# Substitutions in a minibinder against a Fido domain-containing protein

Our target is a Fido domain-containing protein from Ruminobacter.

Target sequence: MKYLLSVNELIGLNKFLCGSDEVEIRDYNILEKIVQSCSKLDDSDKYYTSMAAIILYSILREHPFVYNNRETALLATCATMLMNGCSIHASDSELLAEARRIELGELTREEVRKWIFDHYRVHAFTVIEAEKRQKESHDESLFGHLPHKVWAIP

Starting binder sequence: GLNLSKLVERALSLKNVPVVVIALEIFLPIVTYYLIVLKKYIEENKDSEDVEFIKKVYRENMDLKKYIERALVYYRRKLRRQEAAQ

Structure prediction before any mutation:
Amino acid sequence: MKYLLSVNELIGLNKFLCGSDEVEIRDYNILEKIVQSCSKLDDSDKYYTSMAAIILYSILREHPFVYNNRETALLATCATMLMNGCSIHASDSELLAEARRIELGELTREEVRKWIFDHYRVHAFTVIEAEKRQKESHDESLFGHLPHKVWAIP
Amino acid sequence: GLNLSKLVERALSLKNVPVVVIALEIFLPIVTYYLIVLKKYIEENKDSEDVEFIKKVYRENMDLKKYIERALVYYRRKLRRQEAAQ
């Protein structure tokens, strides 16, 4: 089952981040195109990384909001992946660096999707093979730097 | 990364009642869908060494969902009172 945020939910995340329900939306049509593009995806094996890339890239490049486009893009992207059983395994500094490259026009949307694909994890325990191998490297340091618990992966 | 319990705490600290309701109304389906994913994992991986940890995560998010639901009852009532006073 594909789970995605509605236009109203995207706006609501922005209002939450701004702390106000009176913020204006710069371009509502951009939000409609994002949700429509996500809803049309058919690639069941990879659609969540494609949805994440659409959300992240489009908000950062096209600025549908007046304020907090970067923060809204990151929150909405992470929430969308979470709703589909996945997370982006990257530090806050790595996420911010990727967001900055997108804002500067240094990445295509496909390059953003590939970056997400290279950093995603299906919920913690689908990487059990990697964790069993952590005897040779202390993999807990990778998760210790995340701004959130990666869905309760210690 | 995303910490739902921290996001809920941030929402509840806001003075803007309409925004609190908006945030809680978004976080509720997020945690609900996450619970569906966690339950499916538990059912499909009963013999996995990590399943007891995932059950703990499931219980914690069930508690968070109940908390959000109770907060919504309170804040929706508060919002209606504020709107009636206008």

Every structure and outcome here is a computational prediction, and none has been measured in the laboratory.

## F27S

We begin in the binder's second helix, where the aromatic ring of F27 rests against target F16. The substitution F27S puts a small, polar serine in its place.

This variant ranks far worse than the starting design, which remains our baseline, the best design so far. The binder can no longer be placed on the target with confidence. A likely reason is that serine cannot supply the broad nonpolar surface of the ring.

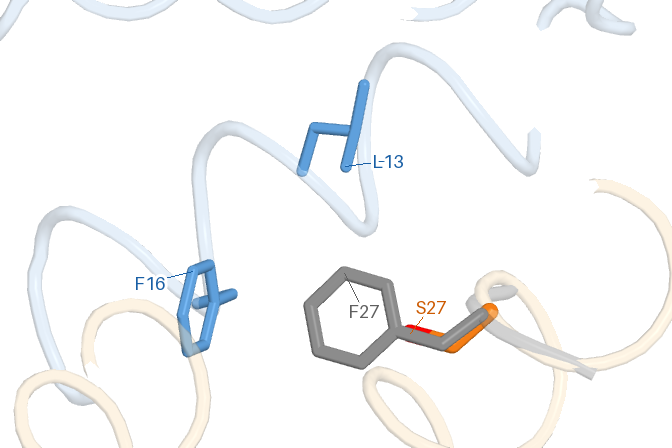
F27S is laid onto the earlier design's pose, with the old side chain in gray, the new one in orange, and target L13 and F16 in blue. These views use one predicted model apiece and draw its polar contacts as dashes; the text follows the consensus of the predictions, so the two can differ.

## L7V

Binder L7 reaches the same target residue, F16, from the first helix. L7V keeps the side chain hydrophobic and shortens it by a carbon.

The result ranks far worse, so we keep leucine. There is no reliable bound arrangement to inspect, but valine may fall short of the target, and its branching next to the backbone is also less comfortable in a helix.

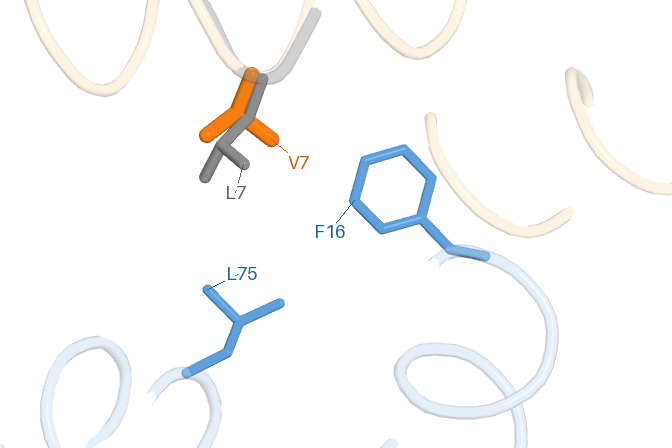
L7V is laid onto the earlier design's pose beside target F16 and L75.

## R10W

One turn along the first helix, binder R10 also lies against target F16. R10W exchanges its long, flexible, charged side chain for a large aromatic one.

Tryptophan ranks far worse, and the baseline is unchanged. The prediction settles on no trustworthy pose. Perhaps arginine can bend its carbon chain along the target ring while leaving its charge in water, a shape that rigid tryptophan cannot copy.

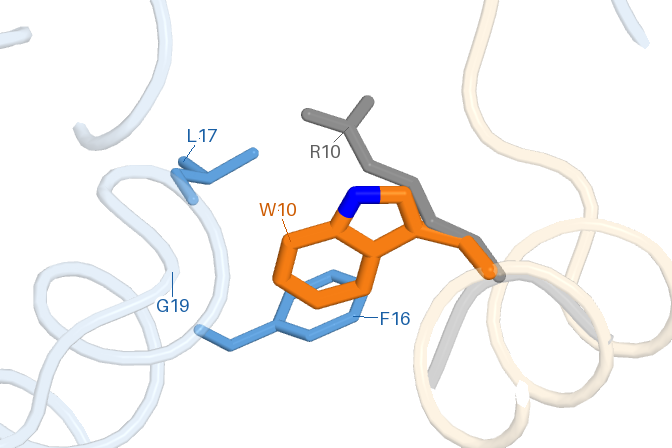
R10W is overlaid on the earlier design's pose near target F16, L17 and G19.

## F27I

Now we return to binder F27 and its contact with target F16. F27I offers a branched, nonpolar side chain.

It ranks far worse than the baseline and is dropped. Once more, the binder's placement is uncertain. Taken together, serine and isoleucine suggest that hydrophobicity alone is insufficient here, and that the size or flat shape of phenylalanine matters.

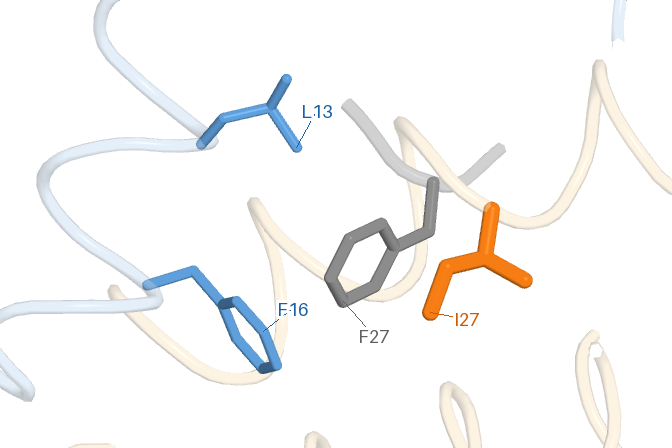
F27I is shown with target L13 and F16.

## G1M

In the loop at the binder's amino terminus, G1 only grazes target D92. G1M adds a long, flexible, nonpolar side chain.

This variant ranks better and becomes the baseline. M1 lies against target H123 and T126, and the binder shifts on the target. The added nonpolar contact plausibly helps, although we cannot separate its effect from that of the changed pose.

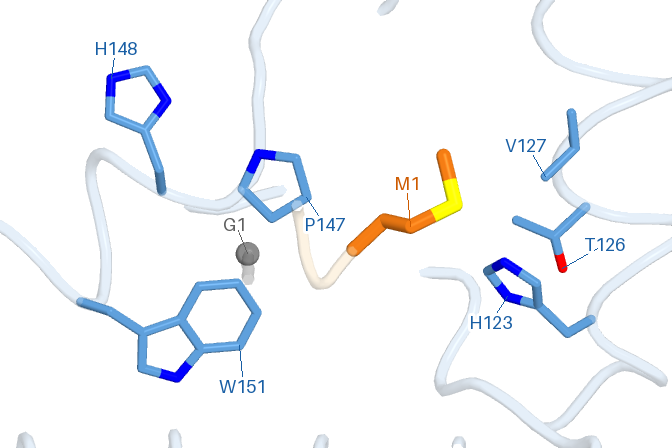
G1M appears with target H123, T126, V127, P147, H148 and W151.

## I26H

Binder I26, in the second helix, sits against E9, G12 and L13 of a target helix. I26H introduces a polar ring there.

The variant ranks far worse than the G1M baseline, so isoleucine stays. H26 touches the same residues and even makes a hydrogen bond to the backbone of target E9. But the pose moves, binder Y34 loses its packing with target H123, and binder F53 parts from target V127. Accommodating histidine probably costs more across the interface than the hydrogen bond returns.

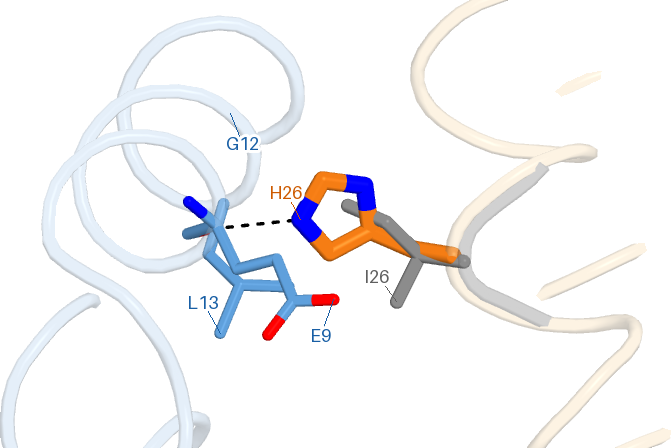
I26H is shown near target E9, G12 and L13, with the old binder laid onto the new pose.

## V37Q

Further along the second helix, binder V37 touches G85 in a target loop. V37Q supplies a longer side chain ending in an amide.

Glutamine ranks better, and we carry it forward alongside G1M. Q37 keeps the contact with target G85, adds N84, and forms a hydrogen bond to the backbone of M83. Backbone carbonyls near the end of a helix often lack partners, which may be why an amide suits this spot.

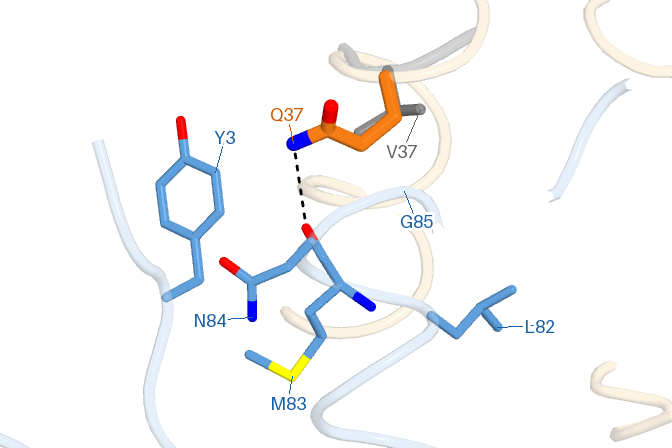
V37Q is drawn with target Y3, L82, M83, N84 and G85.

## P18K and P29K

Next, P18K and P29K together replace two prolines in the binder's second helix. P18 rests on target D21, while P29 only brushes target E9.

The pair ranks better, and both lysines join the baseline. K18 forms a salt bridge with target D21. K29 forms another with target E9, lies against M83 and donates a hydrogen bond to the backbone of target L4. Elsewhere, binder I30 picks up target A79, and binder N16 loses its hydrogen bond to D21.

Complementary charge is a likely contributor, and removing prolines may also steady the helix. Since the substitutions arrive together, we cannot credit either one alone.

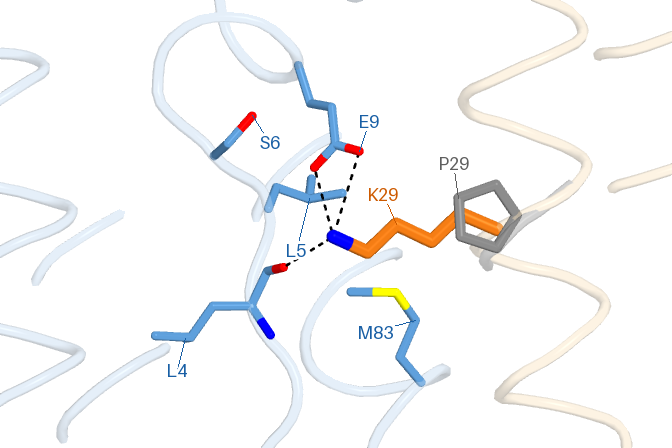
P29K is shown among target L4, L5, S6, E9 and M83.

## L14A and F53Y

This variant combines L14A, in a binder loop, with F53Y, in the third helix. L14 touches target F16, and F53 lies across target V127, I128 and E131.

It ranks about the same, and neither substitution is kept. A14 has no consistent contact with the target. Y53 retains the ring's neighbors and adds a hydrogen bond to E131, while binder N16 regains its hydrogen bond to target D21. A loss and a gain may be cancelling, or both may simply be small.

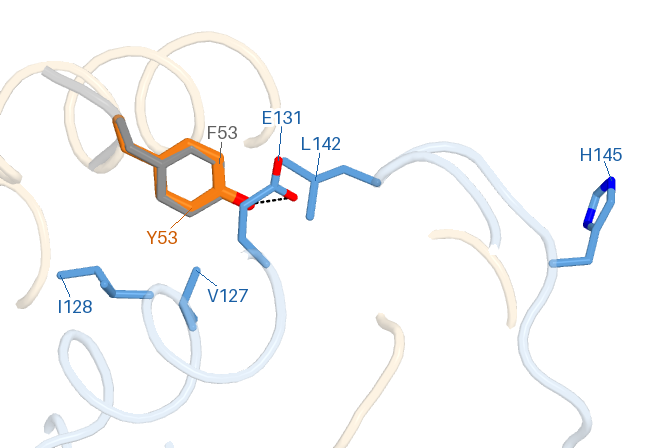
F53Y appears beside target V127, I128, E131, L142 and H145.

## L12Q and F27P

Here L12Q changes a residue in the binder's first helix that has no lasting target contact, and F27P replaces the ring that meets target F16.

Together they rank far worse, and we set them aside. Neither new residue holds a contact with the target. Binder A11 loses target F16, and binder Q37 loses its packing with target M83, although binder N16 and I30 gain contacts with target D21 and L82, respectively. Proline is the natural suspect, given its tendency to break helices and the other results at position 27, but L12Q is not tested alone.

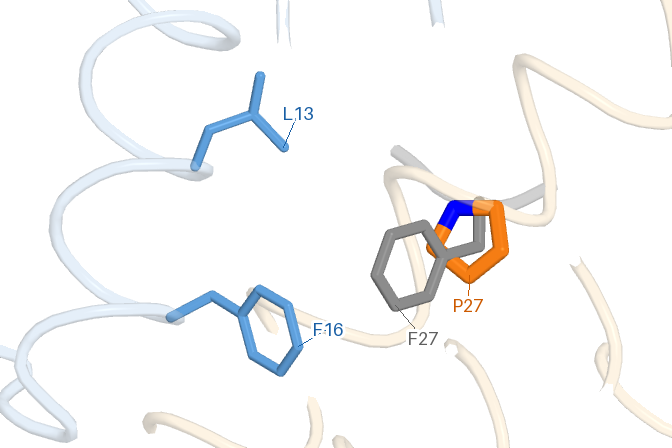
F27P is drawn with target L13 and F16.

## F53W

Back in the third helix, F53W enlarges the binder ring that lies on target V127, I128 and E131.

The ranking is essentially unchanged, and phenylalanine stays. W53 only skims E131, and packing is also lost between binder Q37 and target M83 and between binder D50 and target I128. The contacts do not explain why these losses cost so little.

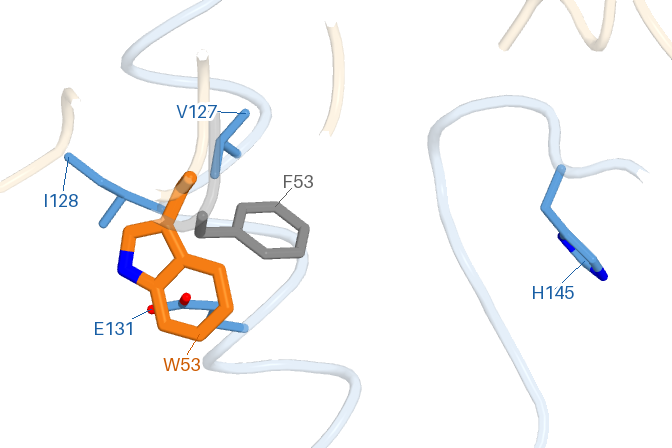
F53W is shown near target V127, I128, E131 and H145.

## N16S and R77K

N16S shortens a binder loop residue that lightly touches target G19 and D21. It comes with R77K, at a third-helix position with no regular target partner.

This variant ranks about level with the baseline and is not adopted. S16 just reaches D21, and K77 makes no stable contact. Both are conservative substitutions at or beyond the edge of the interface, which probably accounts for the tie.

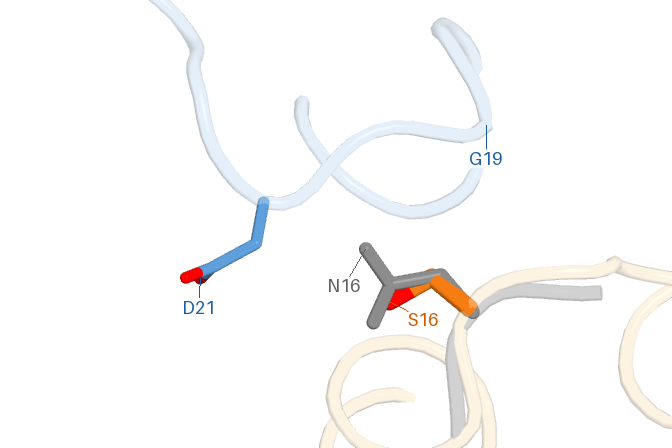
N16S appears with target G19 and D21.

## I22V

In the second helix, binder I22 covers target G12. I22V trims away one carbon.

We see no real change in rank, so the baseline keeps isoleucine. V22 still sits against G12. Glycine leaves the surface of the target helix open, and apparently either branched side chain can cover it.

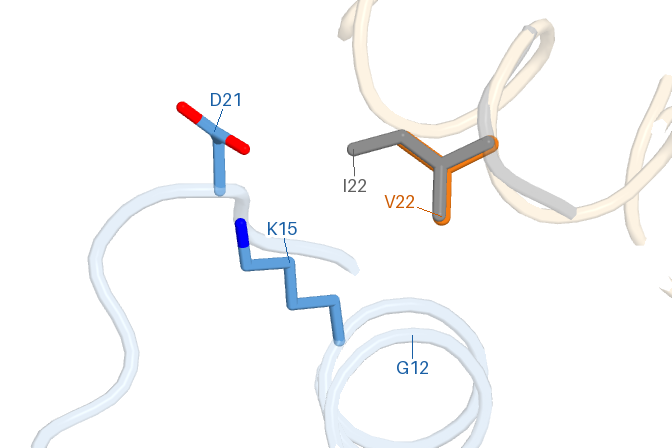
I22V is drawn beside target G12, K15 and D21.

## I54L

Binder I54, in the third helix, meets target A124 and I128. I54L keeps the size of the side chain and moves its branch point.

The two designs rank about equally, and the baseline stands. L54 has the same partners, while binder Y41 gains target V122 and binder V57 gains target V127. This patch seems to accept either hydrophobic shape, and the extra contacts bring no clear benefit.

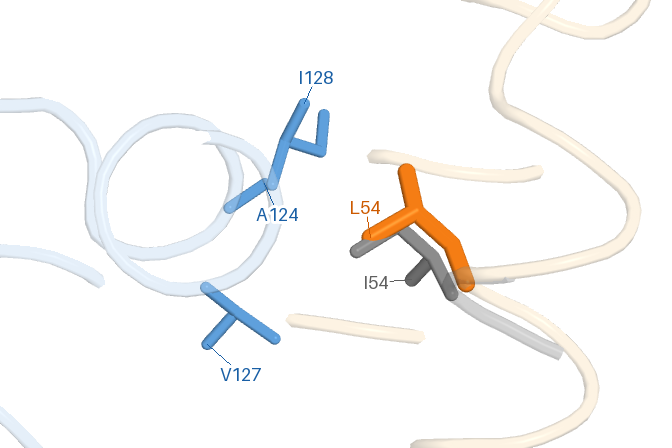
I54L is shown with target A124, V127 and I128.

## Y67R

Y67R puts a positive charge in the binder's third helix, where the tyrosine has no persistent contact with the target.

Arginine ranks much the same and is not carried forward. R67 finds no steady partner either, so the substitution probably has little bearing on the interface.

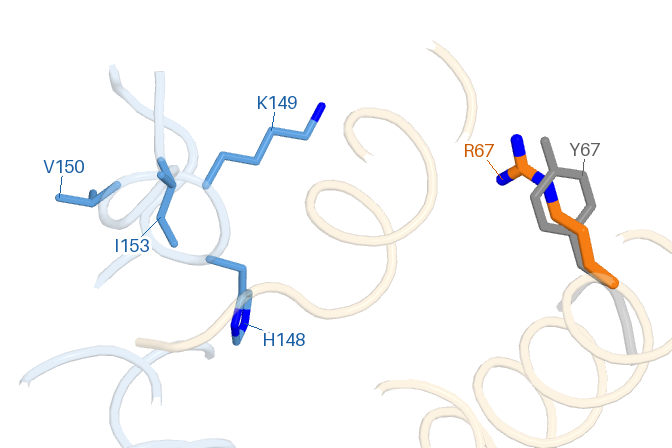
Y67R appears with target H148, K149, V150 and I153.

## E9N

The binder's own E9 lies in its first helix, without a consistent target contact. E9N replaces the acid with a shorter, neutral amide.

The rank hardly moves, and glutamate remains. Binder N9 now touches target V150, while binder Y67 makes a hydrogen bond to the V150 backbone and leans on target W151. These contacts may be too peripheral to matter, though the structure alone does not tell us.

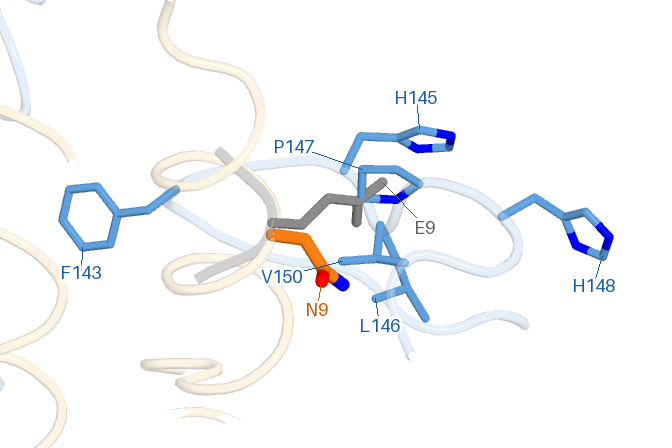
Binder E9N is drawn with target F143, H145, L146, P147, H148 and V150.

## G1M, P18K, P29K and V37Q together

The best design overall carries these four substitutions and ranks far better than the start, with a confidently predicted interface.

Final binder sequence: MLNLSKLVERALSLKNVKVVVIALEIFLKIVTYYLIQLKKYIEENKDSEDVEFIKKVYRENMDLKKYIERALVYYRRKLRRQEAAQ

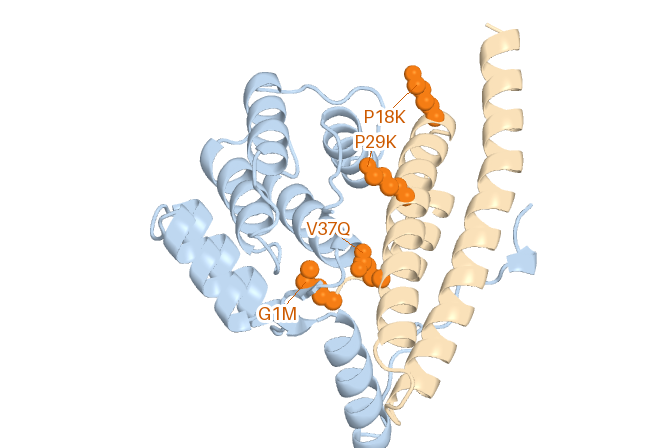
The whole final complex shows the target in pale blue and the binder in pale orange, with side chains that differ from the start as orange spheres.

So what does this target want from a binder? Above all, the predictions favor a closely fitted enclosure around target F16, built from binder L7, R10, A11, L14, A23 and F27. Among the residues tried, they prefer leucine at 7, arginine at 10 and phenylalanine at 27. Nearby, they favor isoleucine over histidine at 26, against target E9, G12 and L13, and accept isoleucine or valine at 22.

The modelled nonpolar surface continues through binder L2, L4, I30, Y33 and Y34, around target A79, L82 and M83, although no variant tests those positions. Along the second helix, the predictions favor polar side chains that can reach a specific partner: lysines at 18 and 29, tested as a pair, facing target D21 and E9, and glutamine at 37 for the backbone of target M83. Methionine at 1 is also favored, though it is not among the final interface's steady contacts.

Binder Y41, D50, F53 and I54 cover the target helix from A124 to E131. This region looks more forgiving, tolerating other aromatic rings at 53 and leucine at 54.

The predictions argue against shortening binder L7, putting tryptophan at 10, introducing histidine at 26, or taking the ring from 27. They favor preserving the fit around target F16 first, then adding salt bridges and hydrogen bonds where these leave that fit intact.